# Designing a minibinder against a sulfur carrier protein

A site that mixes oily side chains, charged groups and exposed backbone poses a chemical problem: a binder must displace water without leaving polar atoms short of partners. Here that site spans strands and loops of the molybdopterin synthase sulfur carrier subunit from Alphaproteobacteria. None of these binders has been made or tested, so all structures and binding effects are predictions.

Target: MTRLLYFGKLADIAGGRMREIPAPDHVETISDLIAHIGEADAVLAAALADETVRYAVNEEIVSREAAISNTDEVAFLPPVSGG

Starting minibinder, 94 residues: DPLDERLLVAVLDENGEEVDGLFLSIAKDPSKEELEKLVRRLEKLLDAAEKDFPDKVINQVYFIDMDGVESTVTADSPEELKKQAVEYFKRRFQ

A model of the two together, with the target as the first chain:
């Protein structure tokens, strides 16, 4: 199960600050993960894909091309300078 | 499934632009040793930012937790900025 953390207003859109989801084998990056989330929630996926949103994998700030696995914690971070 | 607190720390220049950052996990009741390790990571972030970006005026540290609670510490010198950021962190999490 991949743990998803949503900060600030992203938590409001997601309906909570944490979710655990199974990620299929084709979900290899944060970009893939956002697309996968969008299969069930297009509004959330659009918010997560915004160019001002930043990402972390296991407490390391990374790009959306960063690799992820089913044991990872992925955080979605709103922009620093008010959105 | 208890969730530790998460804190994003961003180092900002005088234009409010982020030059570096740190993501921290903080246990609900952290030991003194755990807090000291986290303080050292914050201090290293600020030391590295000053060294790596000598052309920028780094004068702000921004904090946001998972609830969206934001705070910004501002100071006129790198030494005072580091002192103020560490004091805020200790007040928030001790």

Each variant is built on the best design so far, called the template, and compared with it. Residues belong to the binder unless labelled as the target's.

## 1. E18->D and M66->E

Both positions lie in loops. E18 forms a salt bridge with target R54, while M66 rests against target L5, F7 and R17 and shares a backbone hydrogen bond with target G8.

Predicted affinity is lower, and no reliable binding arrangement emerges. A charge beside a hydrophobic patch is a plausible cause, but the shorter acid at 18 may also contribute.

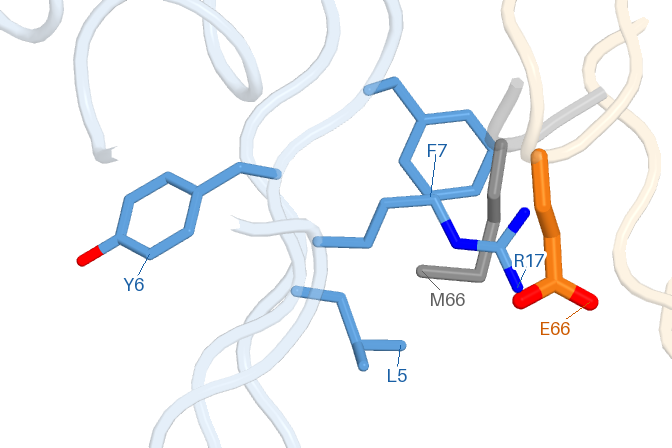
M66->E beside target L5, Y6, F7 and R17, with the old side chain gray, the new one orange and target residues blue. The close-ups each come from a single predicted structure, whose polar contacts are dashed; only those that persist from model to model count as bonds in the text.

## 2. F89->M

F89, in helix 2, has no lasting contact with the target.

Predicted affinity is essentially unchanged, and the template stays. Methionine also makes no steady contact, which may be why this exchange of hydrophobic residues is tolerated.

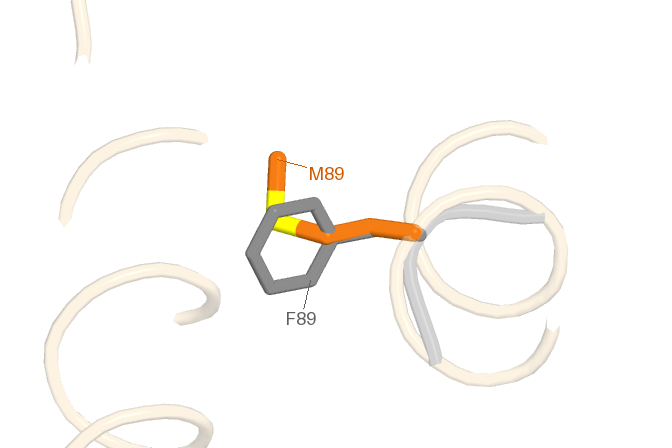
F89->M, with no target residue near enough to draw.

## 3. E43->L, A49->G and M66->E

E43 and A49 sit in helix 1 without steady target partners. M66 covers target L5, F7 and R17.

The changes are predicted to destabilize the complex, and the binder's placement becomes uncertain. Glutamate at 66 is again a suspect, although glycine could also weaken the helix.

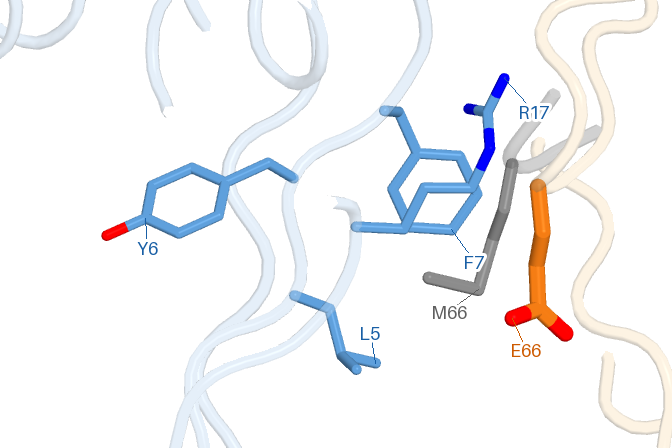
M66->E near target L5, Y6, F7 and R17.

## 4. R6->F and Y62->M

On strand 1, R6 lies across target L5 and F7 and pairs with target E73, despite the nearby positive charge of target R3. Y62, on strand 3, touches target V80.

This variant has lower predicted affinity and no dependable bound structure. Phenylalanine cannot replace arginine's salt bridge, which may matter, but the two changes cannot be separated.

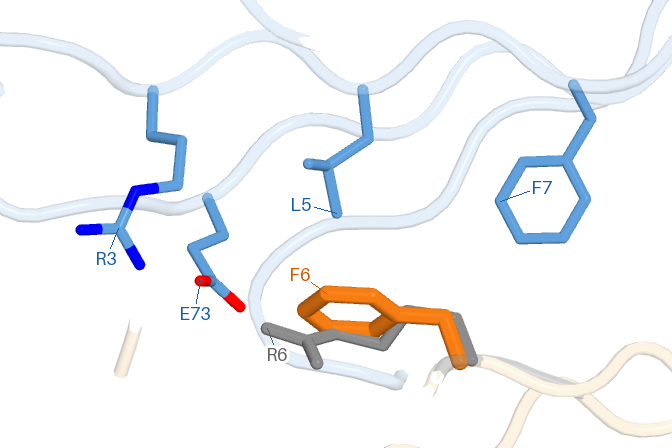
R6->F with target R3, L5, F7 and E73.

## 5. F23->L and T72->V

F23, on strand 2, presses against target F7, A56, E59, A75 and L77. T72, on strand 4, has no regular target contact.

The pair is predicted to stabilize the complex greatly, and this variant becomes the template. L23 touches target F7 and E59 and gains a backbone hydrogen bond to the latter, while V72 makes no steady contact. Elsewhere, P2 meets target M18, R41 pairs with target E59, and E70 bonds to the backbone of target S81. The smaller leucine may let the two backbones approach, though neither change is tested alone.

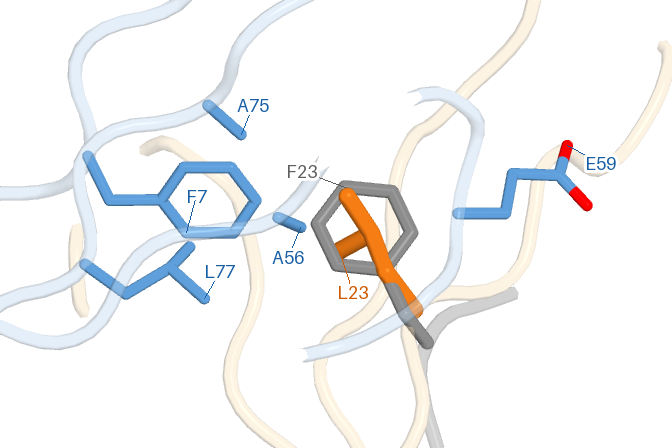
F23->L among target F7, A56, E59, A75 and L77.

## 6. L8->F and I64->M

L8, on strand 1, contacts target L77. I64, on strand 3, only grazes target F7 and V80.

Predicted affinity is higher, and both changes carry forward. F8 reaches target R54, I61 and L77, M64 settles against target L77 and P78, and E5 gains a salt bridge to target R17. Fuller coverage of the hydrophobic surface probably explains the gain.

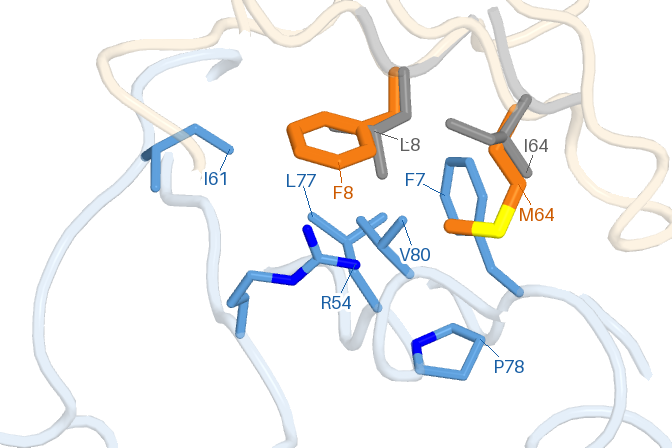
L8->F and I64->M with target F7, R54, I61, L77, P78 and V80.

## 7. D1->W and L24->R

The terminal residue D1 has no consistent target partner, and L24, on strand 2, just brushes target E59.

Predicted affinity is far lower. W1 scarcely reaches target R3 and M18. R24 forms a salt bridge with target E59, but that residue loses both its bridge to R41 and its backbone bond to L23. The new charge pair seems to displace more useful interactions.

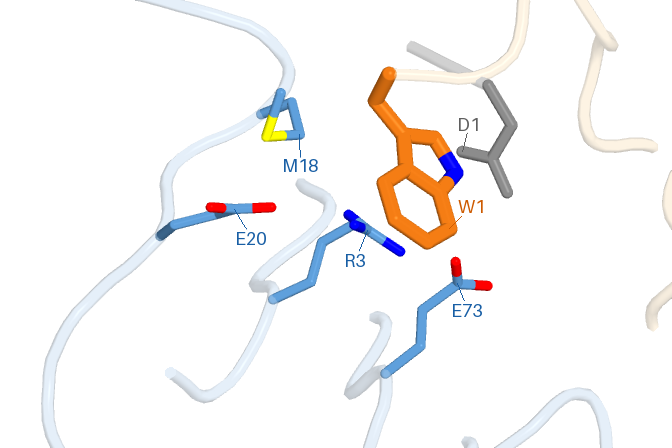
D1->W near target R3, M18, E20 and E73.

## 8. M64->I

This change restores the starting residue where methionine contacts target L77 and P78.

The complex is predicted to be about as stable as before, and the template keeps M64. Isoleucine only skims target F7 and V80, and the links from E5 to target R17 and from F8 to target R54 disappear. That so little follows suggests F8 supplies most of the gain in variant 6.

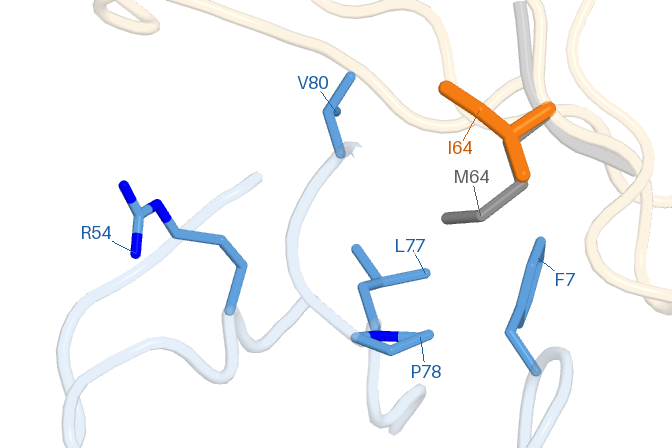
M64->I with target F7, R54, L77, P78 and V80.

## 9. E18->D, I26->D and M66->E

E18 pairs with target R54, I26 on strand 2 lacks a steady target contact, and M66 lies over target L5, F7 and R17.

Together the changes are predicted to destabilize the complex severely, leaving no trustworthy arrangement to inspect. Variants 1 and 3 share this loss of a defined interface and also carry E66. That implicates the charge without isolating it, and D26 might additionally disturb the fold.

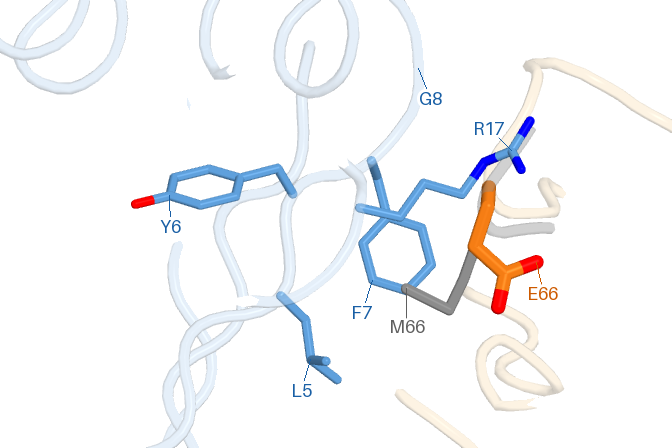
M66->E beside target L5, Y6, F7, G8 and R17.

## 10. L22->R, Y62->V and E70->H

L22, on strand 2, lightly touches target E59 and I61. Y62 contacts target V80, and E70, on strand 4, hydrogen-bonds to target S81.

With higher predicted affinity, this variant becomes the template. R22 forms a salt bridge with target E59, V62 stays on target V80, and H70 rests against target V80 and S81 while bonding to the latter's backbone. Q60 also gains a bond to the backbone of target G83. The added polar links may help, but the credit belongs to the set.

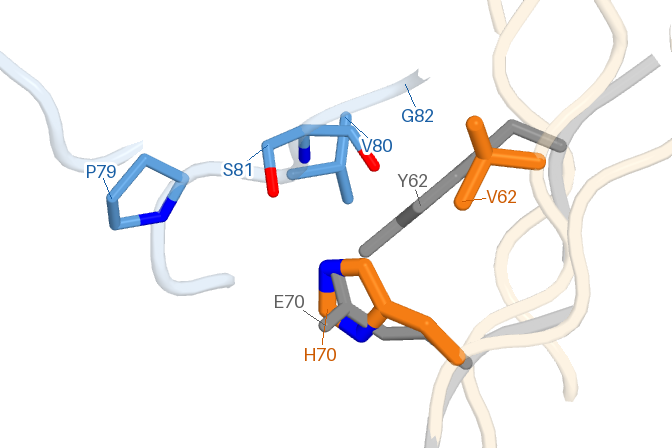
E70->H and Y62->V along target P79, V80, S81 and G82.

## 11. R22->F and H70->E

R22 pairs with target E59, while H70 lies against target V80 and S81.

Predicted affinity is about the same, so neither change is kept. F22 gives up the salt bridge and hardly meets target E59 and I61, whereas E70 bonds to the backbone of both target S81 and G82. A loss and a gain may be cancelling.

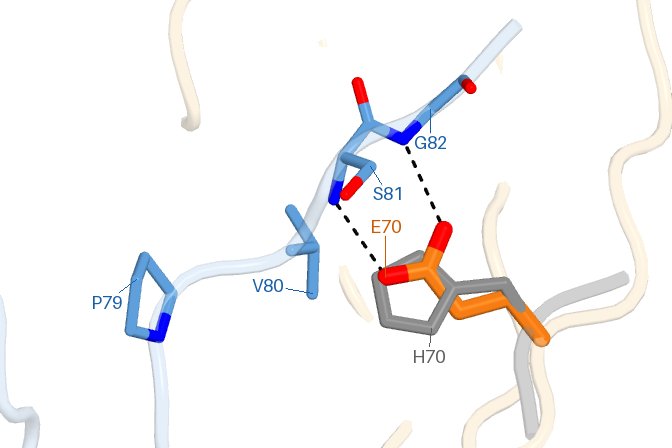
H70->E beside target P79, V80, S81 and G82.

## 12. D1->E, L23->F and S25->F

D1 has no steady partner. L23 now contacts target F7, A56, E59 and L77, and both its backbone and nearby S25 hydrogen-bond to target E59.

The variant's predicted affinity is much lower. E1 remains unengaged. F23 adds target A75 but loses the backbone bond, and F25 lies against target E59 and E73 without serine's hydrogen bond. The rings probably crowd this strand and cover acidic groups without satisfying them.

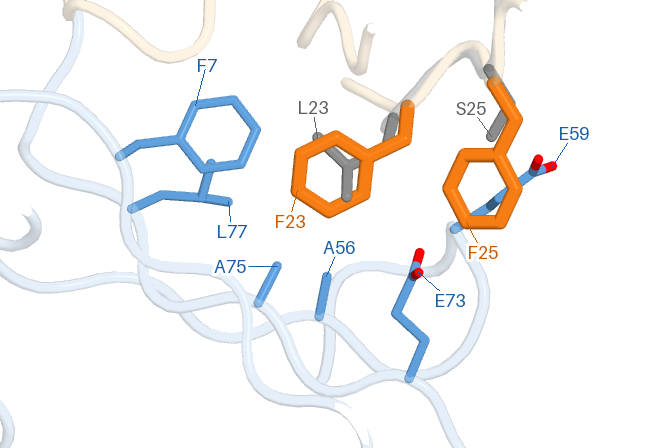
L23->F and S25->F with target F7, A56, E59, E73, A75 and L77.

## 13. M64->K

In the current template, M64 nestles among target F7, L77, P78 and V80.

This single change is predicted to destabilize the complex strongly. Lysine bonds to the backbone of target P79 but abandons the hydrophobic contacts, and Q60 and H70 lose their bonds to the target backbone. Since isoleucine is tolerated in variant 8, the likely problem is placing a charge in nonpolar surroundings.

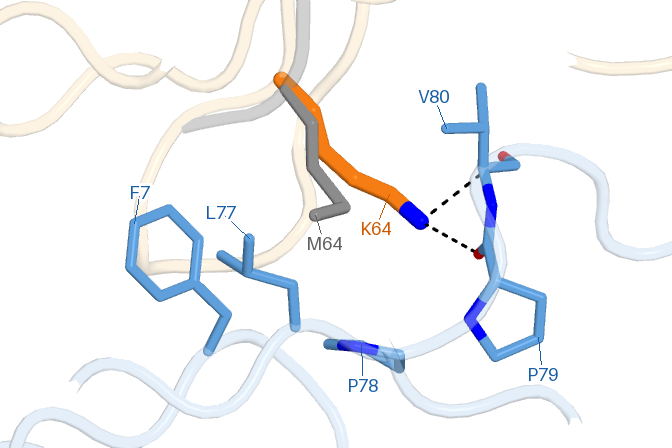
M64->K among target F7, L77, P78, P79 and V80.

## 14. L23->A

L23 touches target F7, A56 and L77, and both contacts and bonds to target E59.

Predicted affinity is lower with alanine. The backbone bond and contact with target E59 survive, but the other three contacts vanish. The bond alone appears insufficient without a side chain that fills the adjoining space.

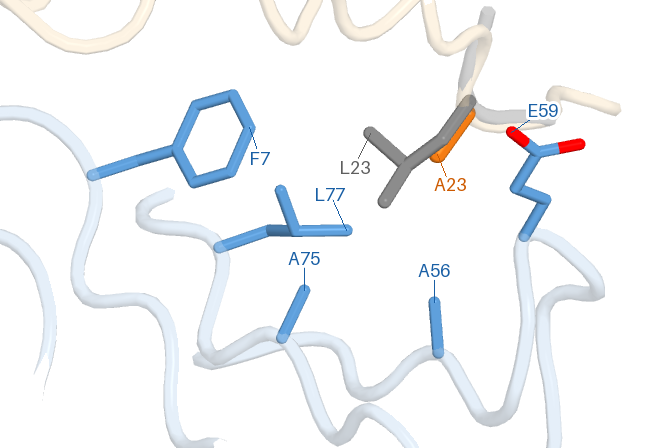
L23->A with target F7, A56, E59, A75 and L77.

## 15. R6->E, R22->K and L23->M

R6 and R22 form salt bridges with target E73 and E59, respectively. L23 combines hydrophobic packing with its backbone bond to target E59.

A large destabilization of the complex is predicted. E6 still touches target L5 and F7 but brings negative charge close to target E59 and E73. K22 pairs with target E60 instead, and M23 loses the backbone bond and the contact with target L77. Repulsion and a poorer fit could both contribute.

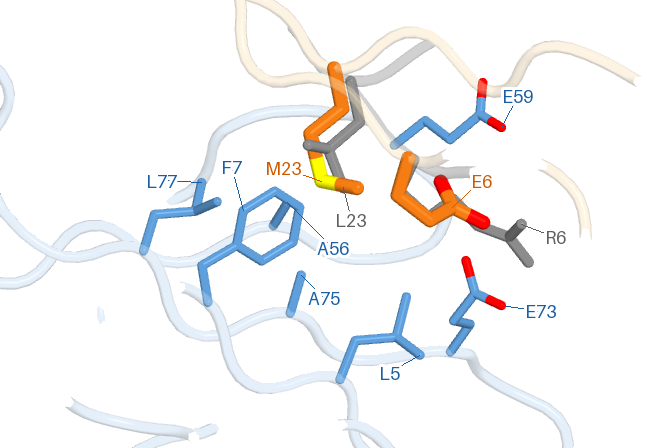
L23->M and R6->E with target L5, F7, A56, E59, E73, A75 and L77.

## 16. H70->E

H70 rests on target V80 and S81 and bonds to the latter's backbone.

Glutamate is predicted to stabilize the complex and joins the template. It keeps those contacts and adds a bond to the backbone of target G82, plausibly because a carboxylate can accept hydrogen bonds from successive amides. F8 also gains contact with target F7, and A10 and L12 with target V80. This suggests that R22->F masks the same benefit in variant 11.

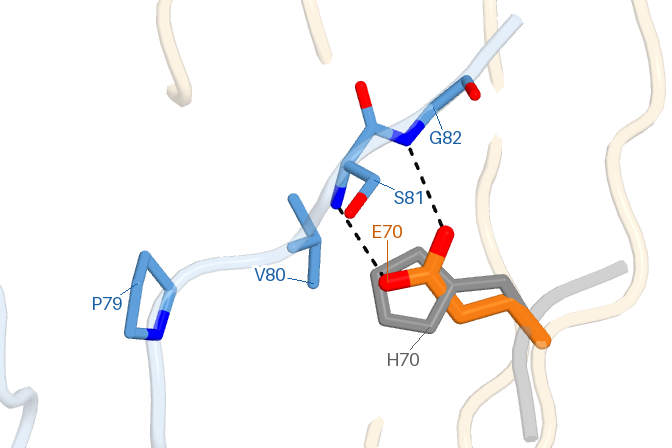
H70->E along target P79, V80, S81 and G82.

## 17. E18->D and L23->F

E18 both leans on and pairs with target R54. L23 holds its backbone bond to target E59 while touching target F7, A56 and L77.

Predicted affinity is sharply lower. D18 keeps the salt bridge but loses the packing, F23 loses the backbone bond, and R22 no longer pairs with target E59. Excess bulk at 23 would agree with variants 5 and 12, although D18 may share responsibility.

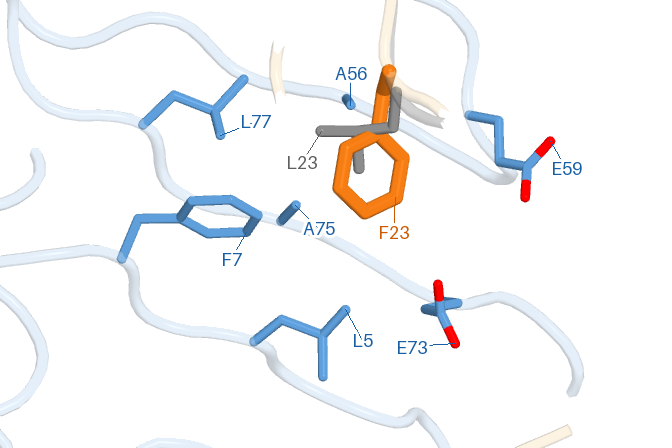
L23->F among target L5, F7, A56, E59, E73, A75 and L77.

## What the target wants

Variant 16 is the best design, with far higher predicted affinity than the start and a confidently modelled interface. It carries L8->F, L22->R, F23->L, Y62->V, I64->M and T72->V.

Final sequence: DPLDERLFVAVLDENGEEVDGRLLSIAKDPSKEELEKLVRRLEKLLDAAEKDFPDKVINQVVFMDMDGVESVVTADSPEELKKQAVEYFKRRFQ

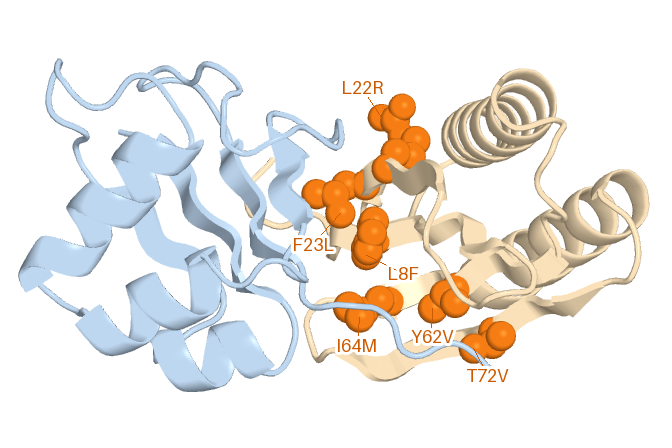
The final complex, with the target pale blue, the binder pale orange and side chains that differ from the start as orange spheres.

The predictions favor a hydrophobic center over target L5, F7, L77 and V80, supplied by an aromatic ring at 8, leucine at 23, valine at 62, methionine or isoleucine at 64, and methionine at 66. Position 23 appears especially sensitive to shape. Of the residues tried, only leucine both covers the hydrophobic surface and keeps the backbone bond to target E59.

Around that center, the favored design matches charges: R6 with target E73, R22 and R41 with target E59, E18 with target R54, and D67 with target R17. The small, polar S25 bonds to target E59, while E70 and Q60 engage the backbone of the target's tail.

The predictions argue against lysine at 64 and alanine at 23. Less directly, because the evidence comes from combined changes, they disfavor acids at 6 and 66, phenylalanine at 23 or 25, and a new salt bridge that comes at the expense of backbone pairing.